Tuning a minibinder against MreB

One arginine stood out in this site on MreB, the cell shape-determining protein from Tissierellia: it paired with a glutamate of the 89-residue starting binder while lying against two of its phenylalanines. All structures here were modeled, and the effects on binding are estimates that have not been tested experimentally.

Target sequence: MKYFRKTLAIDFGTSKVVTFVENKGIVVNEPSVVTMDTYKNKILSYGETAKKLLGRTPGNVVAKRPVIAGNIVDFNVTEAIIKRAIKKSIGKNFFRPNVLVCIASELTQVQKRAITQAVKLAGANNVVLLEETITAAIGCGINVNETSGTMVVDIGAGKTDISVISNGEIIIAKSLNIGGNSIDQAIADFIRTRYNMLIGENTAELIKLSAARAYPTNDGSMYEIKGRNVMNGLPMHIFVNDSDISHAIGMTLNKILNAITETLEKTPPELIADISEKGLILTGGTSQIPGLVELITDRTHLEVLNPENPELMVIKGAGRFLKNVDFSNDEIEYLDELKRHVLEQKEQLRKR

Starting binder: MTLFQQVLQTLRDNGYEVAREGNAAFATYPKDPDTTYEVFVFNDPDEGRVLAFLFLEQMKNAAGSATVTDDDSPETVRRRVEEMLRPAR

This is the structural model for those sequences.
Amino acid sequence: MKYFRKTLAIDFGTSKVVTFVENKGIVVNEPSVVTMDTYKNKILSYGETAKKLLGRTPGNVVAKRPVIAGNIVDFNVTEAIIKRAIKKSIGKNFFRPNVLVCIASELTQVQKRAITQAVKLAGANNVVLLEETITAAIGCGINVNETSGTMVVDIGAGKTDISVISNGEIIIAKSLNIGGNSIDQAIADFIRTRYNMLIGENTAELIKLSAARAYPTNDGSMYEIKGRNVMNGLPMHIFVNDSDISHAIGMTLNKILNAITETLEKTPPELIADISEKGLILTGGTSQIPGLVELITDRTHLEVLNPENPELMVIKGAGRFLKNVDFSNDEIEYLDELKRHVLEQKEQLRKR
Amino acid sequence: MTLFQQVLQTLRDNGYEVAREGNAAFATYPKDPDTTYEVFVFNDPDEGRVLAFLFLEQMKNAAGSATVTDDDSPETVRRRVEEMLRPAR
């Protein structure tokens, strides 16, 4: 029997769903948001239009995110987004694809089974789960099987994942529900408190992308922000400088920095020495905030290696790993099989 | 023209720049320097209807809404969309 079963990787985050099709590359890169009619319990739309509606409540229509910080909060919507992503990635096929899914390091077995089940119901044949920080390291070209320790900090939209990796294993992991969306909220909270003005989630994100910096430039640049007066609800606008925005996000950035230093404090001395030589790997879309590399360097005294397109390192690493995945064993138990495979390779390499 | 296309064309005829995304569309009114008008349109072909909502200045509540169905004449579709675009002050 001759048939072509497609193979793809999925990175399904708080903000985006991204797919990599074997031998084709990245195919889908969309917001992980839907609009729903709540009376009919029905998805109306996907993508950027759904994202633009976030935080608004027109009648019985709502925009929602089905995955928050790596955890499924709406199973049926998660299934629907993945089904759409598979269909867009490989079209109509007679055979269900094999799928590699990138997951956070600190998920429970129940959460992992829920992800596997959602992906299988969405149209996958066999599903394998791979940890995001290991995958990001692979995307950056790191040999994760070395005894030399590697630290990865992945700052996404809904979470920050910090891992120390040695011999293909995560030795220390720390996850925060803090990321780009937390920075957006900090900006919105600052504007509300200082100027009595409400801004939407998408406006806060635009301010972050255009004006947010870890260190203010103090060059006199002003940014116009439009919103709604808290007291009377009427349209208004203000002008803010970059030092105000830098100040507004400072506490949120400091929580990430504290998590990095706390993880380093818990890291065994031999691995600290390795990390001191190699530097810290910084990935995720939020790592692109100007000055953040310098801020981390100043706080940790480590070289910070921030690749181009850091938001794509997980999906690129997953794509590279696709050639090495054994999809022959089915479904939910693949995490244990993947761990065993990594341990067997480690034992072969370390012989004695 | 489909019901969805009639709604989008009415928005264009009223000065809106329309960006379609599958069964959804987003439209803005670029000629008002003091106020940003935003329109969201959702095509629901299984139910034979199109939903539309007008927003002002990032406000959380719609300033206007319209629902049109496959049973509505083109004149009715145009009228309901245009009525949605004239929000109370």

The first variant changed binder Phe53, which rested on target Pro58 and Val61 from strand 4, to Leu. Following this mutation, the binder was predicted to bind less tightly than the starting design, which remained the incumbent. Leucine reached both partners but probably covered them less fully than the ring had.

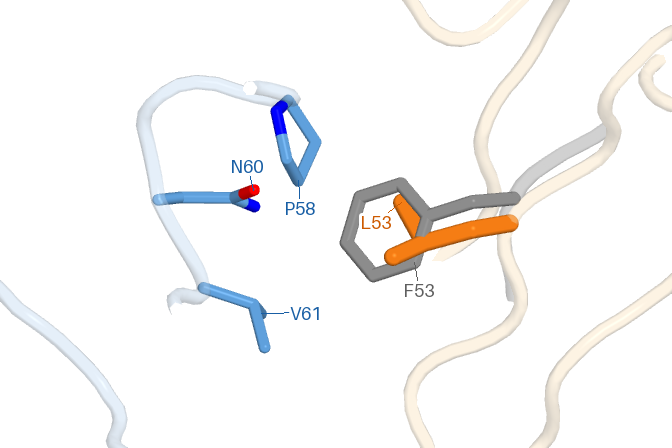
Phe53 (gray) to Leu (orange), with target Pro58, Asn60 and Val61 in blue. Dashes in these pictures mark polar contacts in a single prediction; a bond that most other predictions lack is treated as absent in the text.

Binder Glu47, a loop residue that leaned on target Lys40 and formed a salt bridge with it, became Asp. Judged against the incumbent, this conferred essentially no change in predicted binding and was not kept. Aspartate bridged both Lys40 and Lys42, but binder Asp46 lost its own bridge to Lys42, suggesting an even trade.

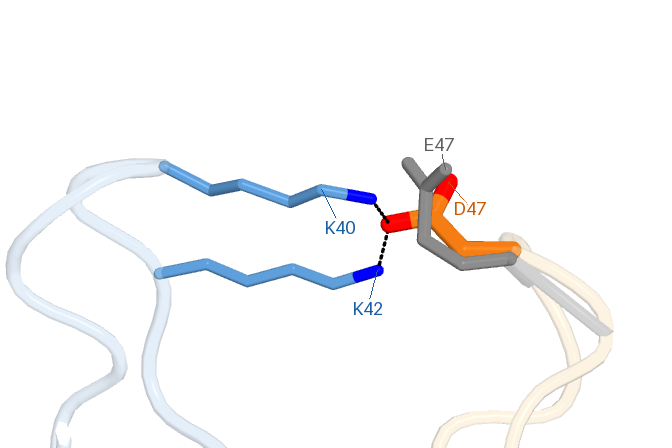
Glu47 to Asp, with target Lys40 and Lys42.

Thr36 to Val altered a binder residue on strand 3 that only grazed target Lys226. This variant's affinity was estimated to be close to the incumbent's, and threonine stayed. Valine made no lasting target contact, but there had apparently been little to lose.

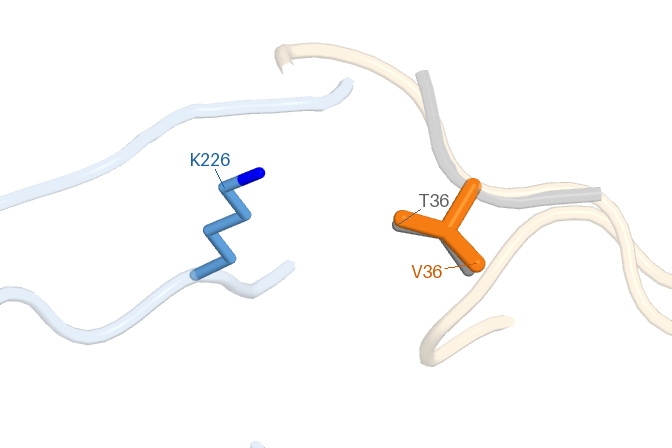
Thr36 to Val, with target Lys226.

On strand 2, binder Ala25, in marginal contact with target Thr49, became Arg. The resulting binder was expected to bind far less tightly. Arginine found no steady partner, binder Glu21 lost contacts with target Gly47 and Glu48, and binder Phe40 came off target Arg56. The bulky side chain may have disturbed how the sheet sat.

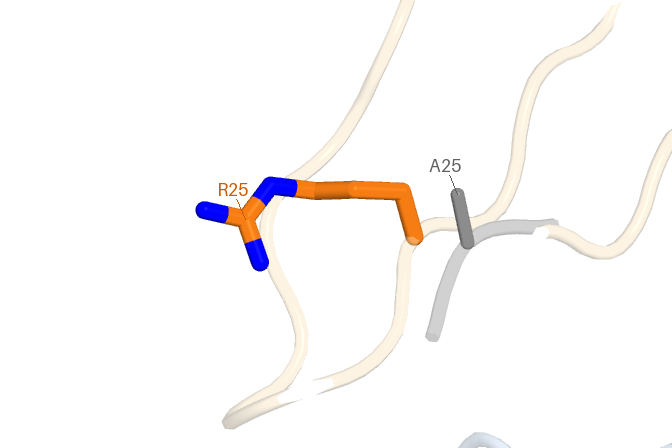
Ala25 to Arg, with no target residue near enough to show.

Phe26 to Glu replaced the neighboring binder ring, which lay against target Lys52. Compared with the incumbent, it conferred greatly diminished binding in the model. Glutamate still touched Lys52 and added a salt bridge, while binder Phe40 lost target Arg56. An exposed charge pair was presumably poor compensation for aromatic packing along the lysine's hydrocarbon stem.

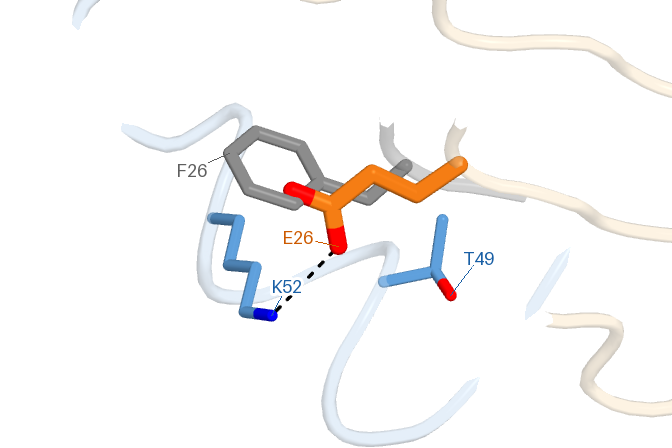
Phe26 to Glu, with target Thr49 and Lys52.

Binder Gln58, a loop residue hydrogen-bonded to target Thr203, was shortened to Asn. Affinity was estimated to be higher, and this variant became the incumbent. Asparagine kept that bond, added hydrogen bonds to the backbone of target Gly200 and Lys226, and settled against Gly227. One fewer methylene seemed to put the amide where the target's main chain could meet it.

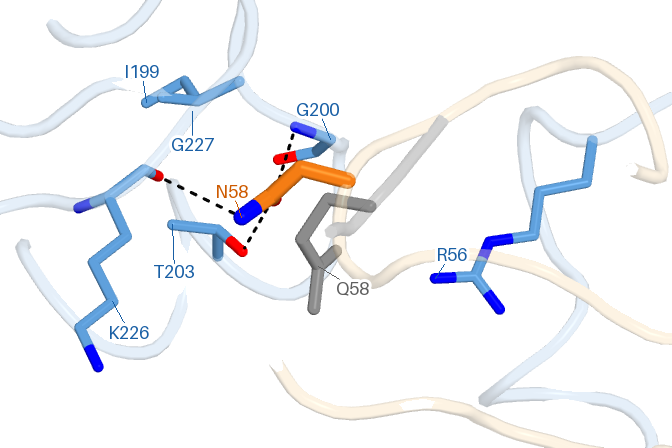
Gln58 to Asn, with target Arg56, Ile199, Gly200, Thr203, Lys226 and Gly227.

Leu51 to Ala trimmed a binder residue on strand 4 that just brushed target Leu44 and Val61. Following this mutation, the binder was predicted to bind far less tightly. It could not be placed reliably on the target, so no new contacts could be read. Leucine may have supported the surrounding interface side chains.

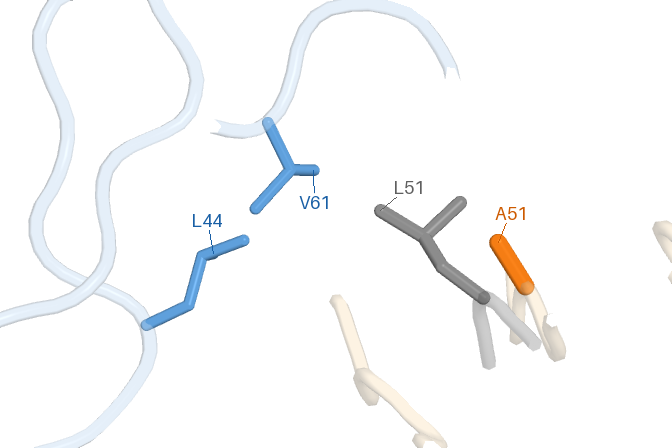
Leu51 to Ala, with target Leu44 and Val61.

Binder Asn61, which hydrogen-bonded to target Thr57 from a loop, became Asp. Judged against the incumbent, the mutation conferred improved predicted binding, and it was carried forward alongside Asn58. Aspartate lost the hydrogen bond and hardly touched Thr57, so the contacts did not explain the gain. A negative charge may have suited this generally basic site.

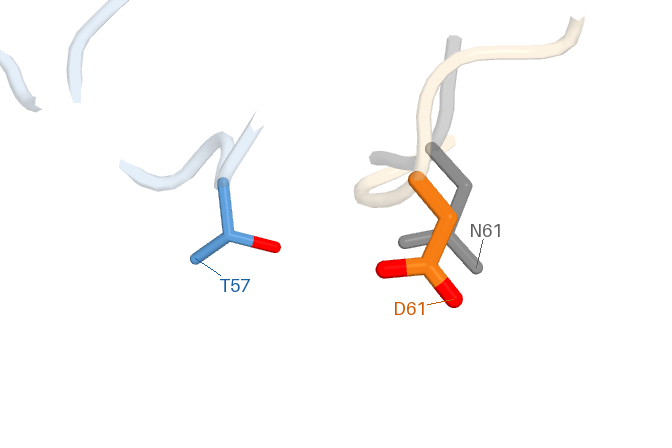
Asn61 to Asp, with target Thr57.

Asp46 to Gln neutralized a binder loop residue that formed a salt bridge with target Lys42. The variant's affinity was estimated to be far below the incumbent's. Glutamine offered Lys42 only a hydrogen bond, and the incumbent's hydrogen bonds from binder Pro33 and Asp34 to target Lys226 and His237 also disappeared. Losing the charge likely loosened more than one contact.

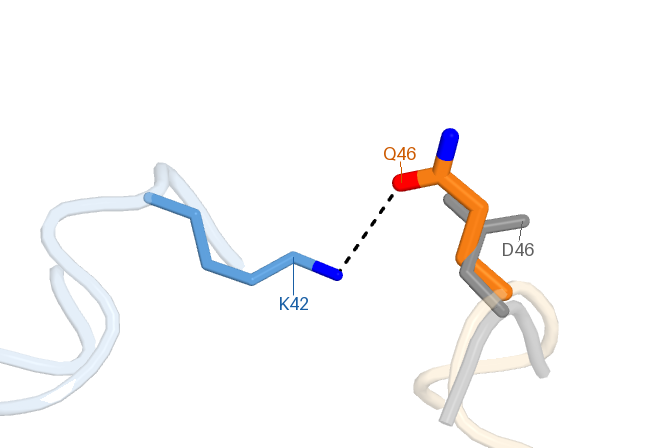
Asp46 to Gln, with target Lys42.

Binder Ala24, whose methyl group sat on target Thr49 from strand 2, became Gly. With this change, the binder was expected to hold the target much more weakly. Glycine had no steady target contact, and binder Glu21 and Asn58 lost their links to target Gly47 and Gly200, despite new loop packing elsewhere. The methyl probably both filled space and steadied the strand.

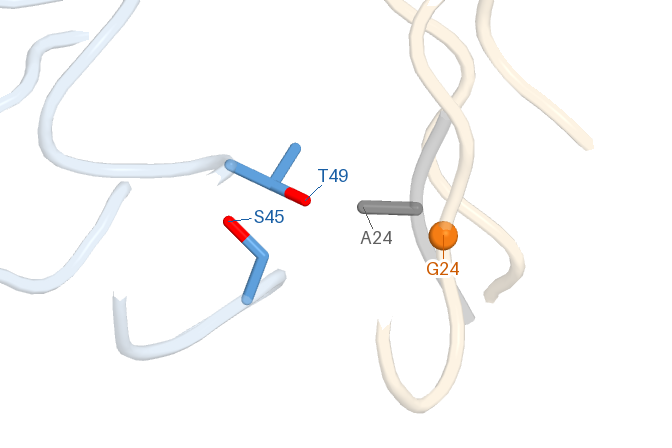
Ala24 to Gly, with target Ser45 and Thr49.

Ala62 to Trp enlarged a binder loop residue that skimmed target Pro58. Relative to the incumbent, it conferred diminished computed binding. Tryptophan did lie against Pro58, so the contacts left the decline unexplained, though its bulk may have strained the loop.

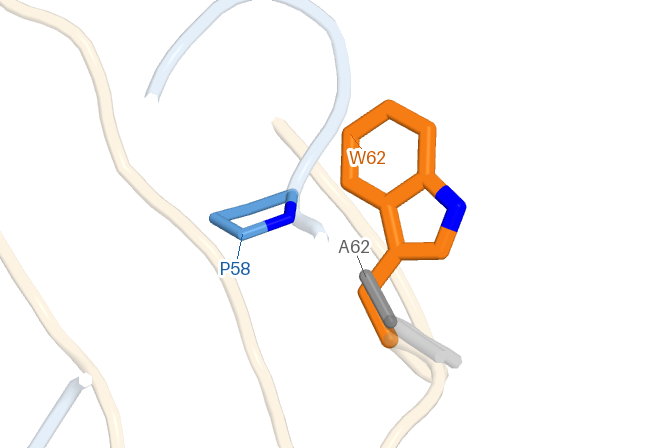
Ala62 to Trp, with target Pro58.

Binder Asn58, by then nestled against target Ile199 and Gly227 and bonded to Gly200, Thr203 and Lys226, became Lys. Estimated affinity was lower than the incumbent's. Lysine kept the Thr203 bond and touched Lys226, but the backbone bonds vanished, as did the hydrogen bonds from binder Pro33 and Asp34. Like glutamine, it was probably too long for this spot.

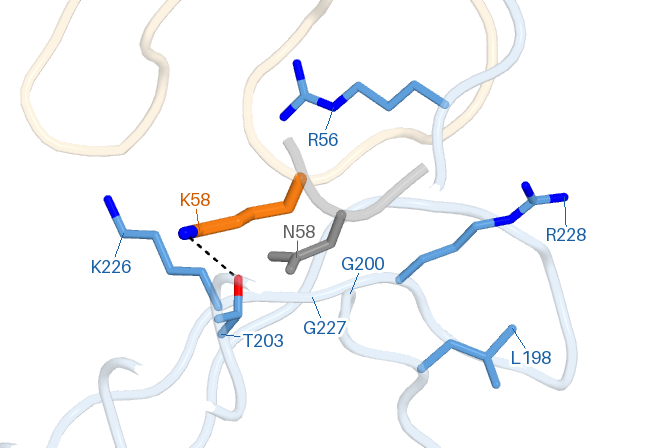
Asn58 to Lys, with target Arg56, Leu198, Gly200, Thr203, Lys226, Gly227 and Arg228.

Phe53 to Leu came up again, now in the binder carrying Asn58 and Asp61, where the ring still covered target Pro58 and Val61. Following the mutation, this binder was predicted to bind less tightly. Leucine retained only Val61, and binder Phe40 slipped off target Thr49 and Arg56, again suggesting that the patch suited a broader side chain.

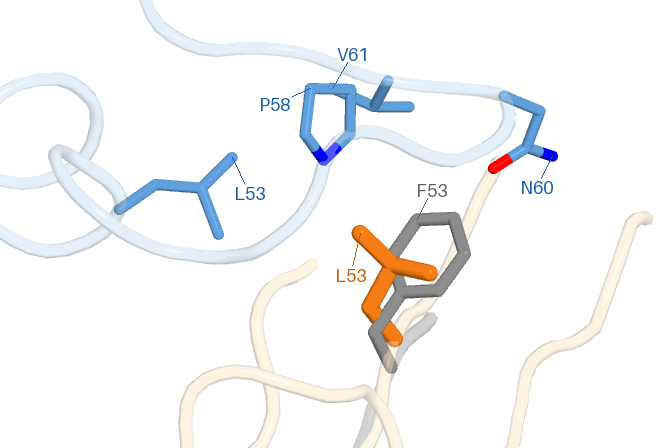
Phe53 to Leu, with target Leu53, Pro58, Asn60 and Val61.

Binder Met59, a loop residue lying along target Arg228, became Gln. Judged against the incumbent, this conferred no appreciable change in modeled binding, so methionine stayed. Glutamine made the same contact, implying that reach mattered more than hydrophobicity there.

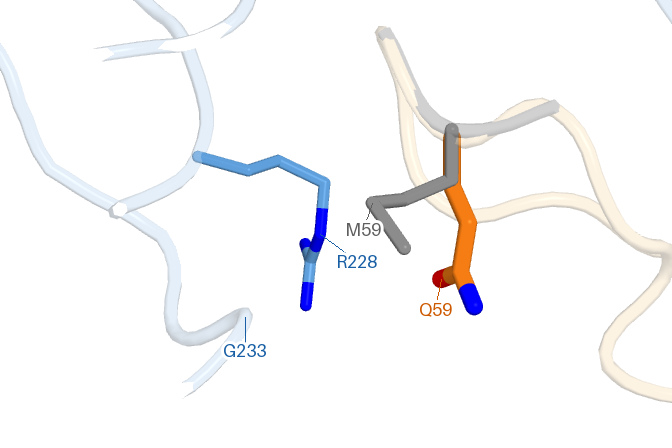
Met59 to Gln, with target Arg228 and Gly233.

The best design overall carried just Gln58 to Asn and Asn61 to Asp. It had a confidently modeled interface and was predicted to bind far better than the start.

Final binder: MTLFQQVLQTLRDNGYEVAREGNAAFATYPKDPDTTYEVFVFNDPDEGRVLAFLFLENMKDAAGSATVTDDDSPETVRRRVEEMLRPAR

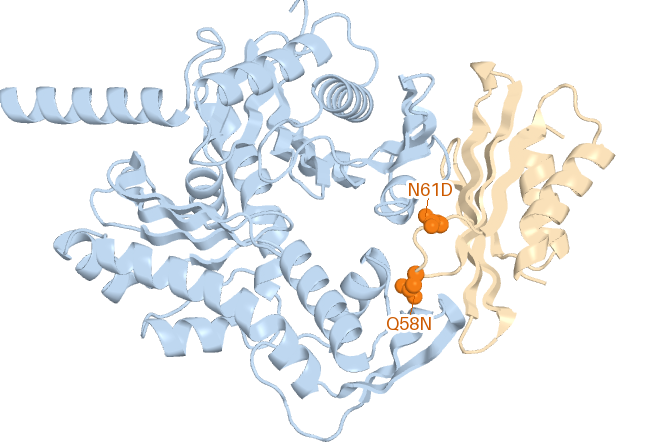
The final complex, with the target pale blue, the binder pale orange, and binder Asn58 and Asp61 as orange spheres.

The predictions favored a binder with an aromatic sheet face: Phe26 on target Lys52, Phe40 and Phe55 around Leu53 and Arg56, Phe42 near Leu44, and Phe53 over Pro58 and Val61. Of these rings, only Phe26 and Phe53 were varied. Acidic binder residues met the basic surroundings, with Glu38 at target Arg56, Asp44 and Asp46 at Lys42, and either Glu or Asp at position 47 facing Lys40. The models also preferred a short amide at binder position 58 to engage the target backbone, Asp at 61, alanines at 24 and 25, and Leu at 51, while positions 36 and 59 tolerated similarly sized replacements. They argued against trading a ring for leucine or a salt bridge, neutralizing Asp46, trimming positions 24 or 51, and adding bulk at 25, 58 or 62.